# Reshaping a nanobody against a LytTR family regulator

The target is a LytTR family transcriptional regulator from Spirosomataceae, possibly a single domain of the protein.

Target sequence: MNNQPLVHVGGRKKFCPSEIILLESDINYTRLHFTDGSMLLTATNLGTLESRFSSFNFFRPNRSCIINLDFMTNYEEETGSIKMENNDTIQISRRRVKPFINFSNKYFNRI

Starting nanobody: QVQLVESGGGLVQPGRSLRLSCAASGYTGSPRRMAWYRQAPGKQRELVASIRDTGRTYYADSVKGRFTISRDNGKNTVYLQMNSLKPEDTAVYYCNVIISPYWGQGTQVTVSS

The predicted pose of the binder on its target:
């Protein structure tokens, strides 16, 4: 069971972080992808949401996405490809690789 | 330092079963996620299955329904029960408790007539 508190995502809406697979930029909006396959558009920008999710297991691999490590299925080190449970593929930027490895190692060792 | 020792591989005929084990030492506490990967000759290493401390599992589509991952948190040990083995399951199998540059030697599984 996930005991995480609700996080504000805009429009007076709150969600448990465990419901969210990833967030991505969509022109002037941020698109949230949920575990049930649904989506939400919010006017809250990605950088603001990065800050709101900073105490949870979310990582920003590039300027257009934030991923939830709970729902990452694969990381291909040679190509920098991250795969998510909803079959989205995310390209990690070169400067984010080392922070990603460090973050992922801390995440998996936090018990 | 973390050490990973895989075992249980072998040569089997198609349709048979194997059970793999992995002992992780040098790791404190129960890891949040333990996983099995495999690498066939000439291919990239791929995630086969994972299990979280919550019991939630993930399986690659190619093994879903045939493979079962399980763990013993008291021993930091992860298992992979592989049923109905096919020639395309032939690979070196690795476990990993983190996304890490450290890998063990793996255990060879060969499925051949």
């Amino acid at each position: 069971m996930n005991n995480q508190p609700l996080v504000h995502v805009g429009g007076r809406k709150k969600f448990c972080p465990s419901e969210i697979i990833l967030l991505e930029s969509d022109i002037n909006y941020t698109r949230l992808h949920f575990t049930d396959g649904s989506m939400l558009l919010t006017a809250t920008n990605l950088g603001t949401l990065e800050s709101r999710f900073s105490s949870f297991n979310f990582f920003r691999p590039n300027r257009s996405c934030i991923i939830n490590l709970d729902f990452m299925t694969n990381y291909e080190e040679e190509t920098g490809s991250i795969k998510m449970e909803n079959n989205d593929t995310i390209q990690i930027s070169r400067r984010r690789v080392k922070p990603f490895i460090n973050f992922s190692n801390k995440y998996f060792n936090r018990i | 330092q973390v050490q990973l020792v895989e075992s249980g591989g072998g040569l089997v005929q198609p349709g048979r079963s194997l059970r793999l084990s992995c002992a992780a030492s040098g790791y404190t506490g129960s890891p949040r996620r333990m996983a099995w990967y495999r690498q066939a000759p000439g291919k990239q290493r791929e995630l086969v299955a994972s299990i979280r401390d919550t019991g939630r599992t993930y399986y690659a589509d190619s093994v879903k329904g045939r493979f079962t991952i399980s763990r013993d948190n008291g021993k930091n040990t992860v298992y992979l029960q592989m049923n109905s083995l096919k020639p395309e399951d032939t690979a070196v199998y690795y476990c990993n408790v983190i996304i890490s540059p450290y890998w063990g030697q793996g255990t060879q599984v060969t499925v051949s007539s």

The starting design is a 113-residue VHH with no well-defined position on the target. Every structure and binding effect here comes from computation, and none has been measured. Numbering runs sequentially along each chain, without an antibody scheme. Each step mutates the parent sequence, meaning the best binder so far.

## Step 1: S30P+R32L

With S30P+R32L included, the binder is predicted to underperform the parent sequence. In CDR1, proline restricts the backbone and leucine removes a positive charge. Neither design settles on the target, so contacts cannot explain the difference. Both mutations are dropped.

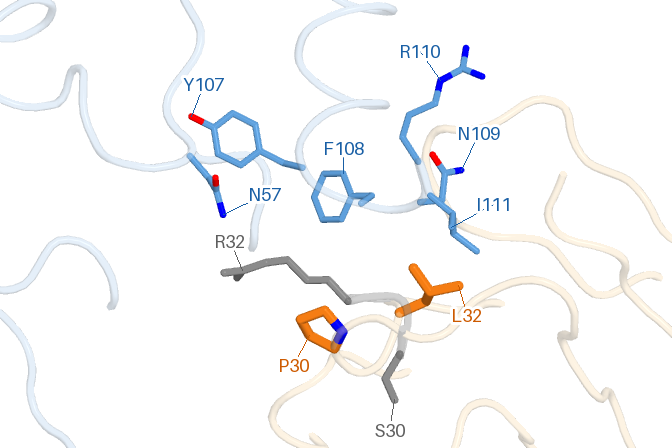
S30P and R32L near target Tyr107, Phe108 and Arg110, with old side chains gray, new ones orange and target residues blue. In every panel, a dashed line is a polar contact in that particular model; the text counts only contacts that most of the models share.

## Step 2: S30T+I98N

The S30T+I98N variant's predicted binding far outperforms that of the parent sequence. The nanobody now takes a definite position, with Asn98 in CDR3 lying against target Phe108 and making a backbone hydrogen bond to target Arg110. Thr30 in CDR1 has no consistent partner. That suggests the polar residue at 98 matters more, although the two mutations are not separated. Both are carried forward.

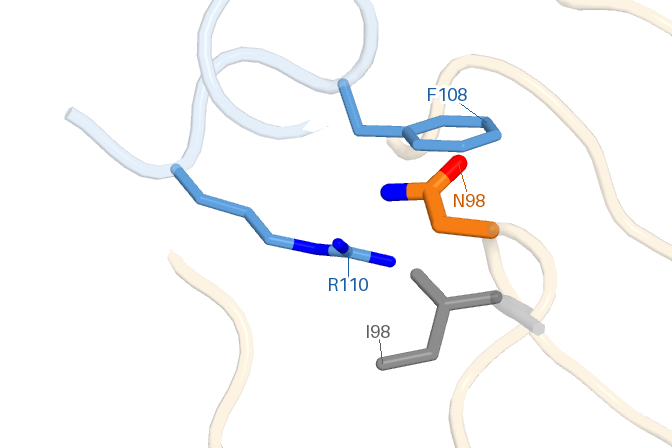
I98N beside target Phe108 and Arg110, with the old binder laid onto the new pose.

## Step 3: R56D+Y58F

Following R56D+Y58F, the modelled complex shows severely impaired binding. In the parent's CDR2, Arg56 forms a salt bridge with target Glu85, rests on target Phe71 and hydrogen-bonds to the backbone of target Asp70. Binder Tyr58 also leans on that glutamate. The variant has no reliable placement. Putting aspartate near an acidic partner is the likelier cause, though the lost tyrosine hydroxyl may contribute. The parent stays.

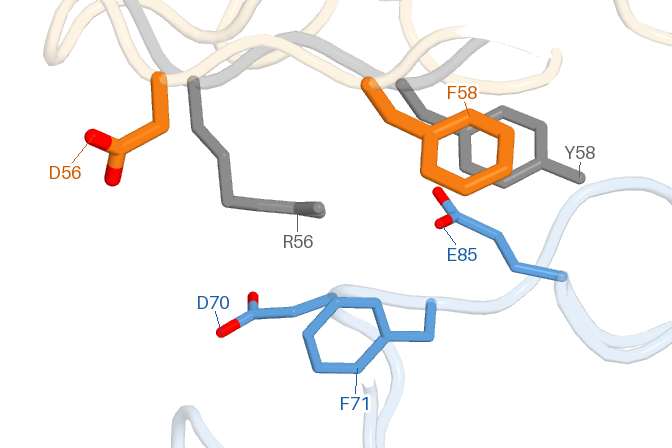
R56D and Y58F with target Asp70, Phe71 and Glu85.

## Step 4: R56Y+N98L

For R56Y+N98L, computed binding is far weaker than that of the parent sequence, and the docking becomes uncertain. Tyrosine at 56 could in principle cover target Phe71, but it cannot form the salt bridge to target Glu85. Leucine at 98 is close to asparagine in size and lacks its polar amide. Either loss could matter, and neither mutation is kept.

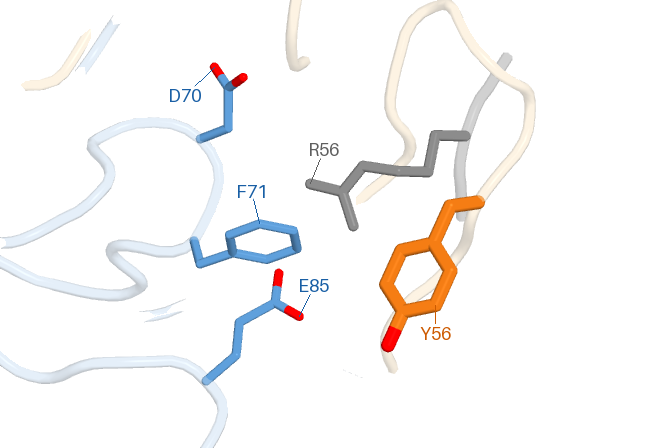
R56Y with target Asp70, Phe71 and Glu85.

## Step 5: S50N+Y58P

With S50N+Y58P, the binder is expected to track the parent sequence closely. In CDR2, position 50 trades a glancing contact with target Glu85 for one with target Thr73, while Pro58 still rests on the glutamate. The tyrosine ring therefore looks dispensable.

Nearby, binder Arg52 gives up hydrogen bonds to target Leu69 and Tyr107 but gains packing on target Phe71 and a salt bridge to target Glu85. Binder Arg33 settles against target Thr73, and binder Arg56 loses its backbone partner. These exchanges seem to cancel, and the parent is retained.

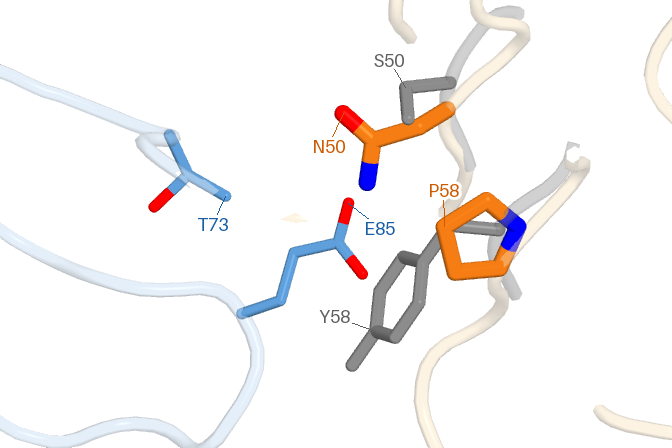
S50N and Y58P with target Thr73 and Glu85.

## Step 6: R32W+R33I+I99Y

The R32W+R33I+I99Y variant falls far below the parent sequence in predicted binding. In the parent, CDR1's Arg32 lies along target Tyr107 and Phe108 and hydrogen-bonds to the former's backbone, while binder Arg33 only grazes target Met72 and Thr73. Ile99 in CDR3 nestles among target Met72, Thr73, Asn74 and Phe108. With two charges removed and two bulky rings added, no clear binding mode survives. Blame cannot be apportioned, and all three are discarded.

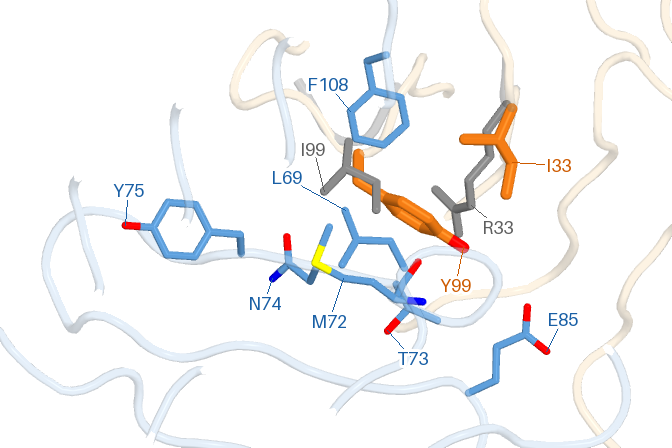
I99Y and R33I near target Met72, Thr73, Asn74 and Phe108, with the variant laid onto the earlier design's pose.

## Step 7: R52I+N98E

After R52I+N98E, predicted binding is greatly impaired. The parent's Arg52, in CDR2, hydrogen-bonds to target Tyr107 and to the backbones of target Leu69 and Asp70. An isoleucine side chain can donate none of these bonds, and glutamate at 98 would bring a charge beside target Phe108. Both plausibly contribute to the loss of a defined complex, and the parent is unchanged.

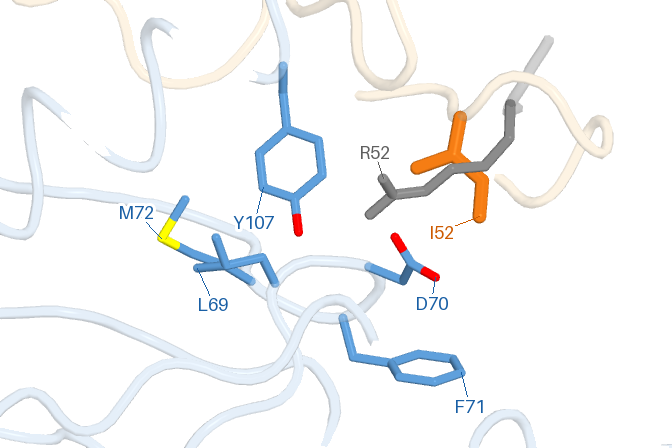
R52I with target Leu69, Asp70, Met72 and Tyr107.

## Step 8: R52I+R56Y+I99W

In the case of R52I+R56Y+I99W, modelled binding is much weaker than the parent's, with no dependable orientation. Both CDR2 arginines are gone, and with them the groups that bond to the backbone around target Asp70 and pair with target Glu85. That could be enough to explain the result, so we learn little about whether tryptophan fits at 99. The set is rejected.

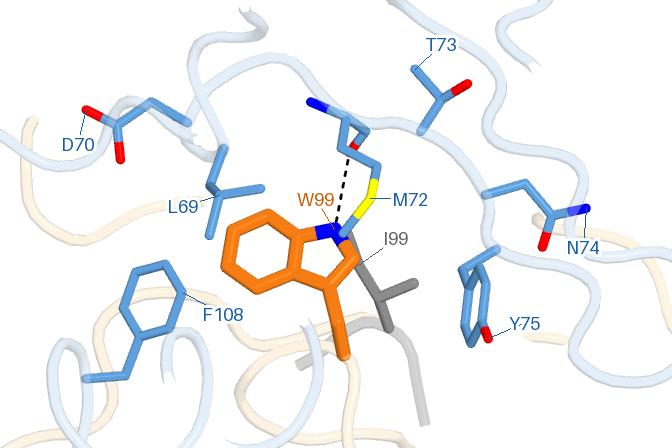
I99W with target Met72, Thr73, Asn74, Tyr75 and Phe108.

## Step 9: R32I+Y58N

Carrying R32I+Y58N, the binder is predicted to outbind the parent sequence. Ile32 gives up arginine's hydrogen bond and packing with target Tyr107 but stays against target Phe108, a natural partner for a nonpolar side chain. Position 58 moves from target Glu85 to target Thr73.

The framework adjusts too: binder Tyr37 and Leu47 shift from target Thr73 to target Asn74, the tyrosine forming a hydrogen bond there. Binder Ile99 also leaves target Thr73. The gain may reflect this reseating as much as either side chain. Both mutations enter the parent sequence.

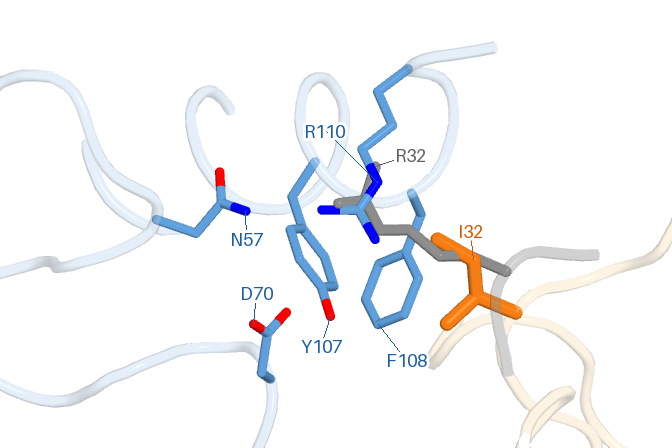
R32I with target Tyr107, Phe108 and Arg110.

## Step 10: Y27R+R56G

The Y27R+R56G variant underperforms the parent sequence by a wide margin in computed binding, and its placement is unresolved. Tyr27 in CDR1 only brushes target Asn109, so it has little contact to lose. Glycine at 56, however, removes the whole side chain that engages target Asp70, Phe71 and Glu85, and is the more probable cause. Neither is adopted.

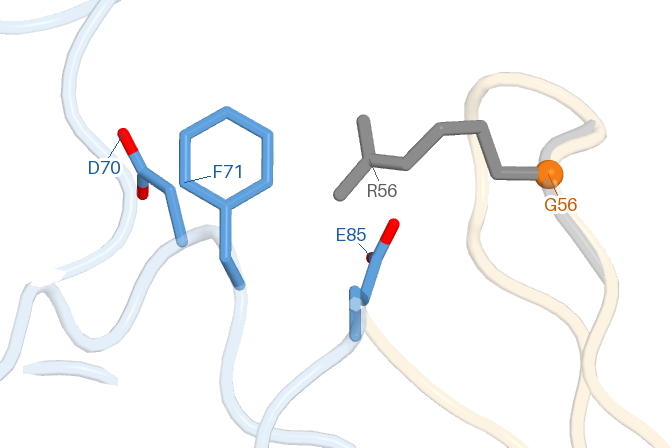
R56G near target Asp70, Phe71 and Glu85, with the variant laid onto the earlier design's pose.

## Step 11: T30S+N98V

Following T30S+N98V, the model shows sharply reduced binding and no settled complex. The parent's Thr30 has no persistent contact, whereas its Asn98 sits on target Phe108. This step nearly reverses step 2, restoring serine at 30 and a β-branched hydrophobe at 98. Such a residue may suit the CDR3 loop poorly, but again the two positions change together. The parent stands.

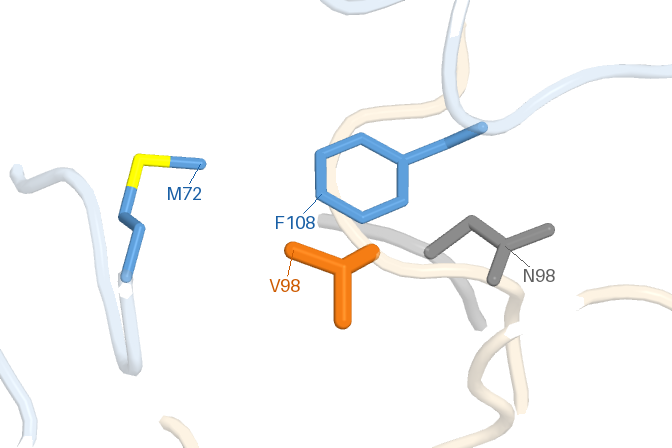
N98V with target Met72 and Phe108.

## Step 12: R52A+I99V

For R52A+I99V, predicted binding is far weaker than that of the parent sequence. Binder Arg52 by now reaches the backbones of target Leu69, Asp70 and Met72, as well as target Tyr107. Binder Ile99 touches target Met72, Asn74, Tyr75 and Phe108. Shortening both probably strips out hydrogen bonds and loosens packing at once. The variant finds no convincing seat and is set aside.

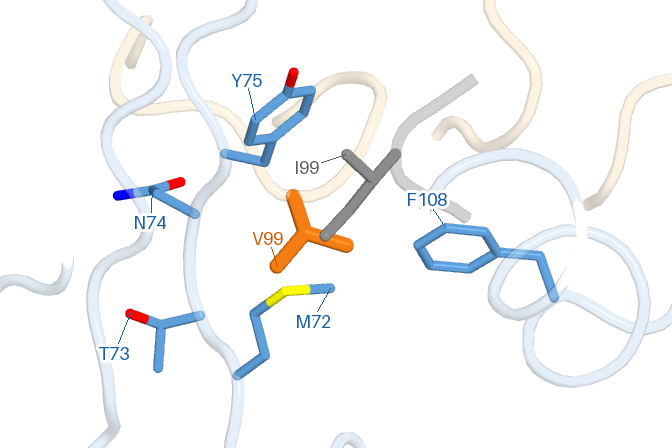
I99V with target Met72, Asn74, Tyr75 and Phe108.

## Step 13: G29S+T54N+I99F

With G29S+T54N+I99F in place, the binder is expected to outbind the parent sequence. Phe99 keeps isoleucine's partners and adds target Thr73, so the ring appears to cover this patch more fully. Ser29 in CDR1 makes faint contact with target Arg110, and Asn54 in CDR2, like the threonine before it, has no regular partner.

Binder Asp53 also gains a salt bridge to target Arg110, while binder Tyr37 loses its packing on target Asn74. The ring and the new ion pair are both plausible contributors. All three mutations are carried forward.

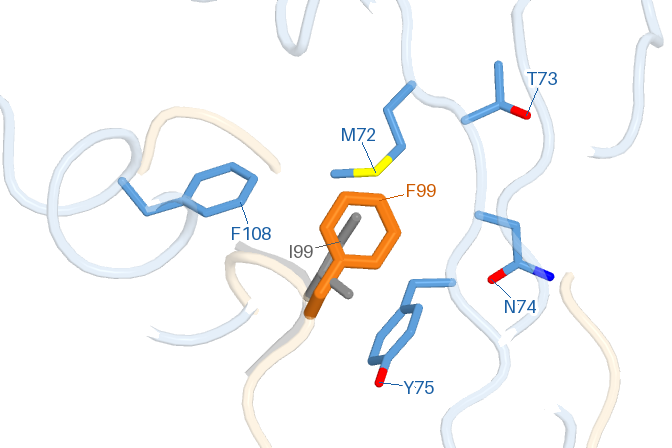
I99F with target Met72, Thr73, Asn74, Tyr75 and Phe108.

## Step 14: I32R+R56F

The I32R+R56F variant's modelled binding falls far short of the parent's. It still docks, but Phe56 makes no lasting contact in place of arginine's network. Arg32 hydrogen-bonds to target Tyr107, yet brings a positive charge close to target Arg110, where isoleucine simply packs. The salt bridge from binder Asp53 to that arginine disappears. Repulsion may therefore compound the loss at 56, and the parent is kept.

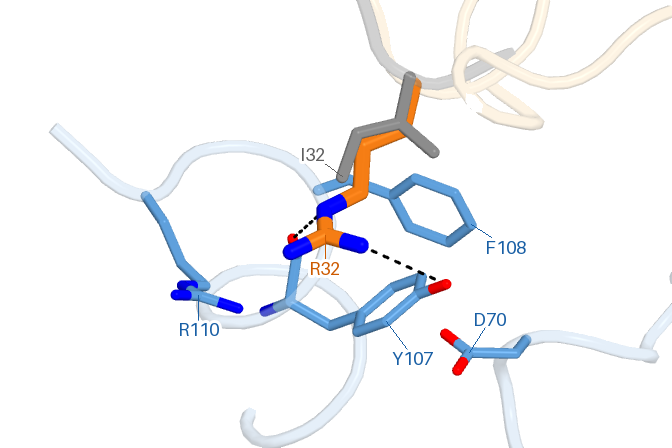
I32R with target Asp70, Tyr107, Phe108 and Arg110.

## Step 15: I32P+R56D+F99Y

After I32P+R56D+F99Y, computed binding is heavily impaired and the arrangement becomes indeterminate. Aspartate again reverses the charge facing target Glu85. Proline may distort CDR1 beside target Phe108, and tyrosine adds a hydroxyl that the site around position 99 may not accommodate. Their separate costs are unknown, and none is retained.

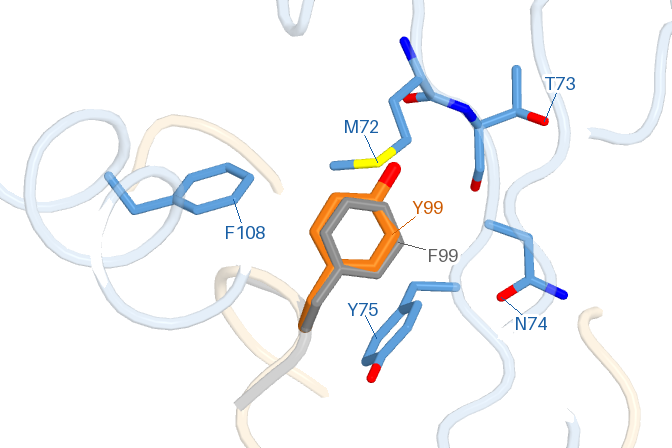
F99Y near target Met72, Asn74, Tyr75 and Phe108, with the variant laid onto the earlier design's pose.

## Step 16: R52K+R56T

For R52K+R56T, binding is predicted to be much weaker than that of the parent sequence. Lys52 keeps the backbone hydrogen bond to target Asp70 and picks up a salt bridge to target Glu85, but loses the bonds to target Leu69, Met72 and Tyr107. Thr56 holds no stable contact, and binder Phe99 slips off target Tyr75. A single positive charge seems a poor substitute for two arginines with their branched hydrogen-bonding groups. Both mutations are dropped.

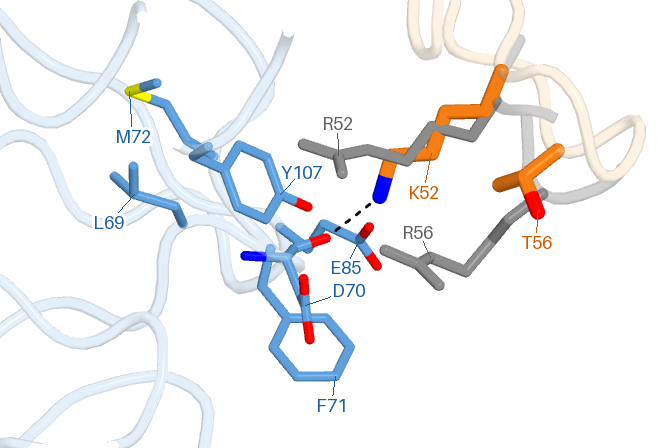
R52K and R56T with target Leu69, Asp70, Phe71, Met72, Glu85 and Tyr107.

## Step 17: R56S+N98M

With R56S+N98M, the binder is predicted to underperform the parent sequence badly. Ser56 scarcely reaches target Glu85, while Met98 touches target Thr73 as well as target Phe108. The nanobody shifts: its Arg33 leaves target Thr73 for target Met72 and Glu85, and its Tyr27 meets target Ile111. Hydrogen bonds from binder Tyr37 to target Asn74 and from binder Arg52 to target Leu69 are lost. The new contacts apparently fail to compensate, and the parent remains.

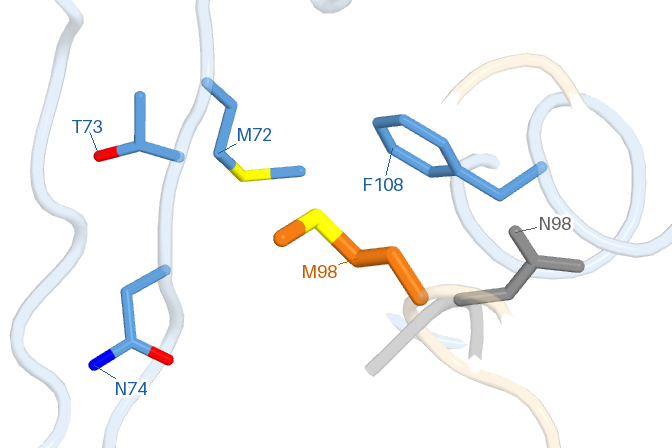
N98M with target Met72, Thr73, Asn74 and Phe108.

## The resulting design

The best design is the one from step 13, carrying G29S+S30T+R32I+T54N+Y58N+I98N+I99F. It is predicted to bind far better than the start, through a well-defined interface.

Final sequence: QVQLVESGGGLVQPGRSLRLSCAASGYTSTPIRMAWYRQAPGKQRELVASIRDNGRTNYADSVKGRFTISRDNGKNTVYLQMNSLKPEDTAVYYCNVNFSPYWGQGTQVTVSS

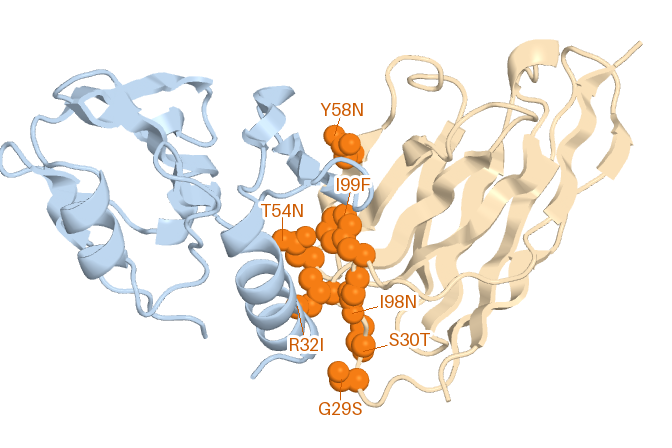
The whole final complex, with the target pale blue, the binder pale orange and side chains that differ from the start as orange spheres.

## What this target wants from a binder

The predictions favor arginine at binder positions 52 and 56. Arg52 bonds to target Tyr107 and the backbone of target Leu69, Asp70 and Met72, while Arg56 engages target Asp70, Phe71 and Glu85. Every variant replacing either fares far worse, although each carries other mutations too.

Around target Phe108, the models favor uncharged binder residues: isoleucine at 32, a small polar asparagine at 98, and phenylalanine at 99, which also spans target Met72 through Tyr75. Target Arg110 takes a salt bridge from binder Asp53 and a backbone hydrogen bond from binder Thr30. Binder Arg33 and Asn58 meet target Thr73, with position 58 accepting quite different side chains, and framework Tyr37 and Leu47 support target Asn74.

The predictions argue most strongly against shortening, neutralizing or reversing the charge of the CDR2 arginines. More tentatively, since these changes never occur alone, they disfavor a positive charge at binder position 32 near target Arg110, and hydrophobic or acidic replacements for binder Asn98.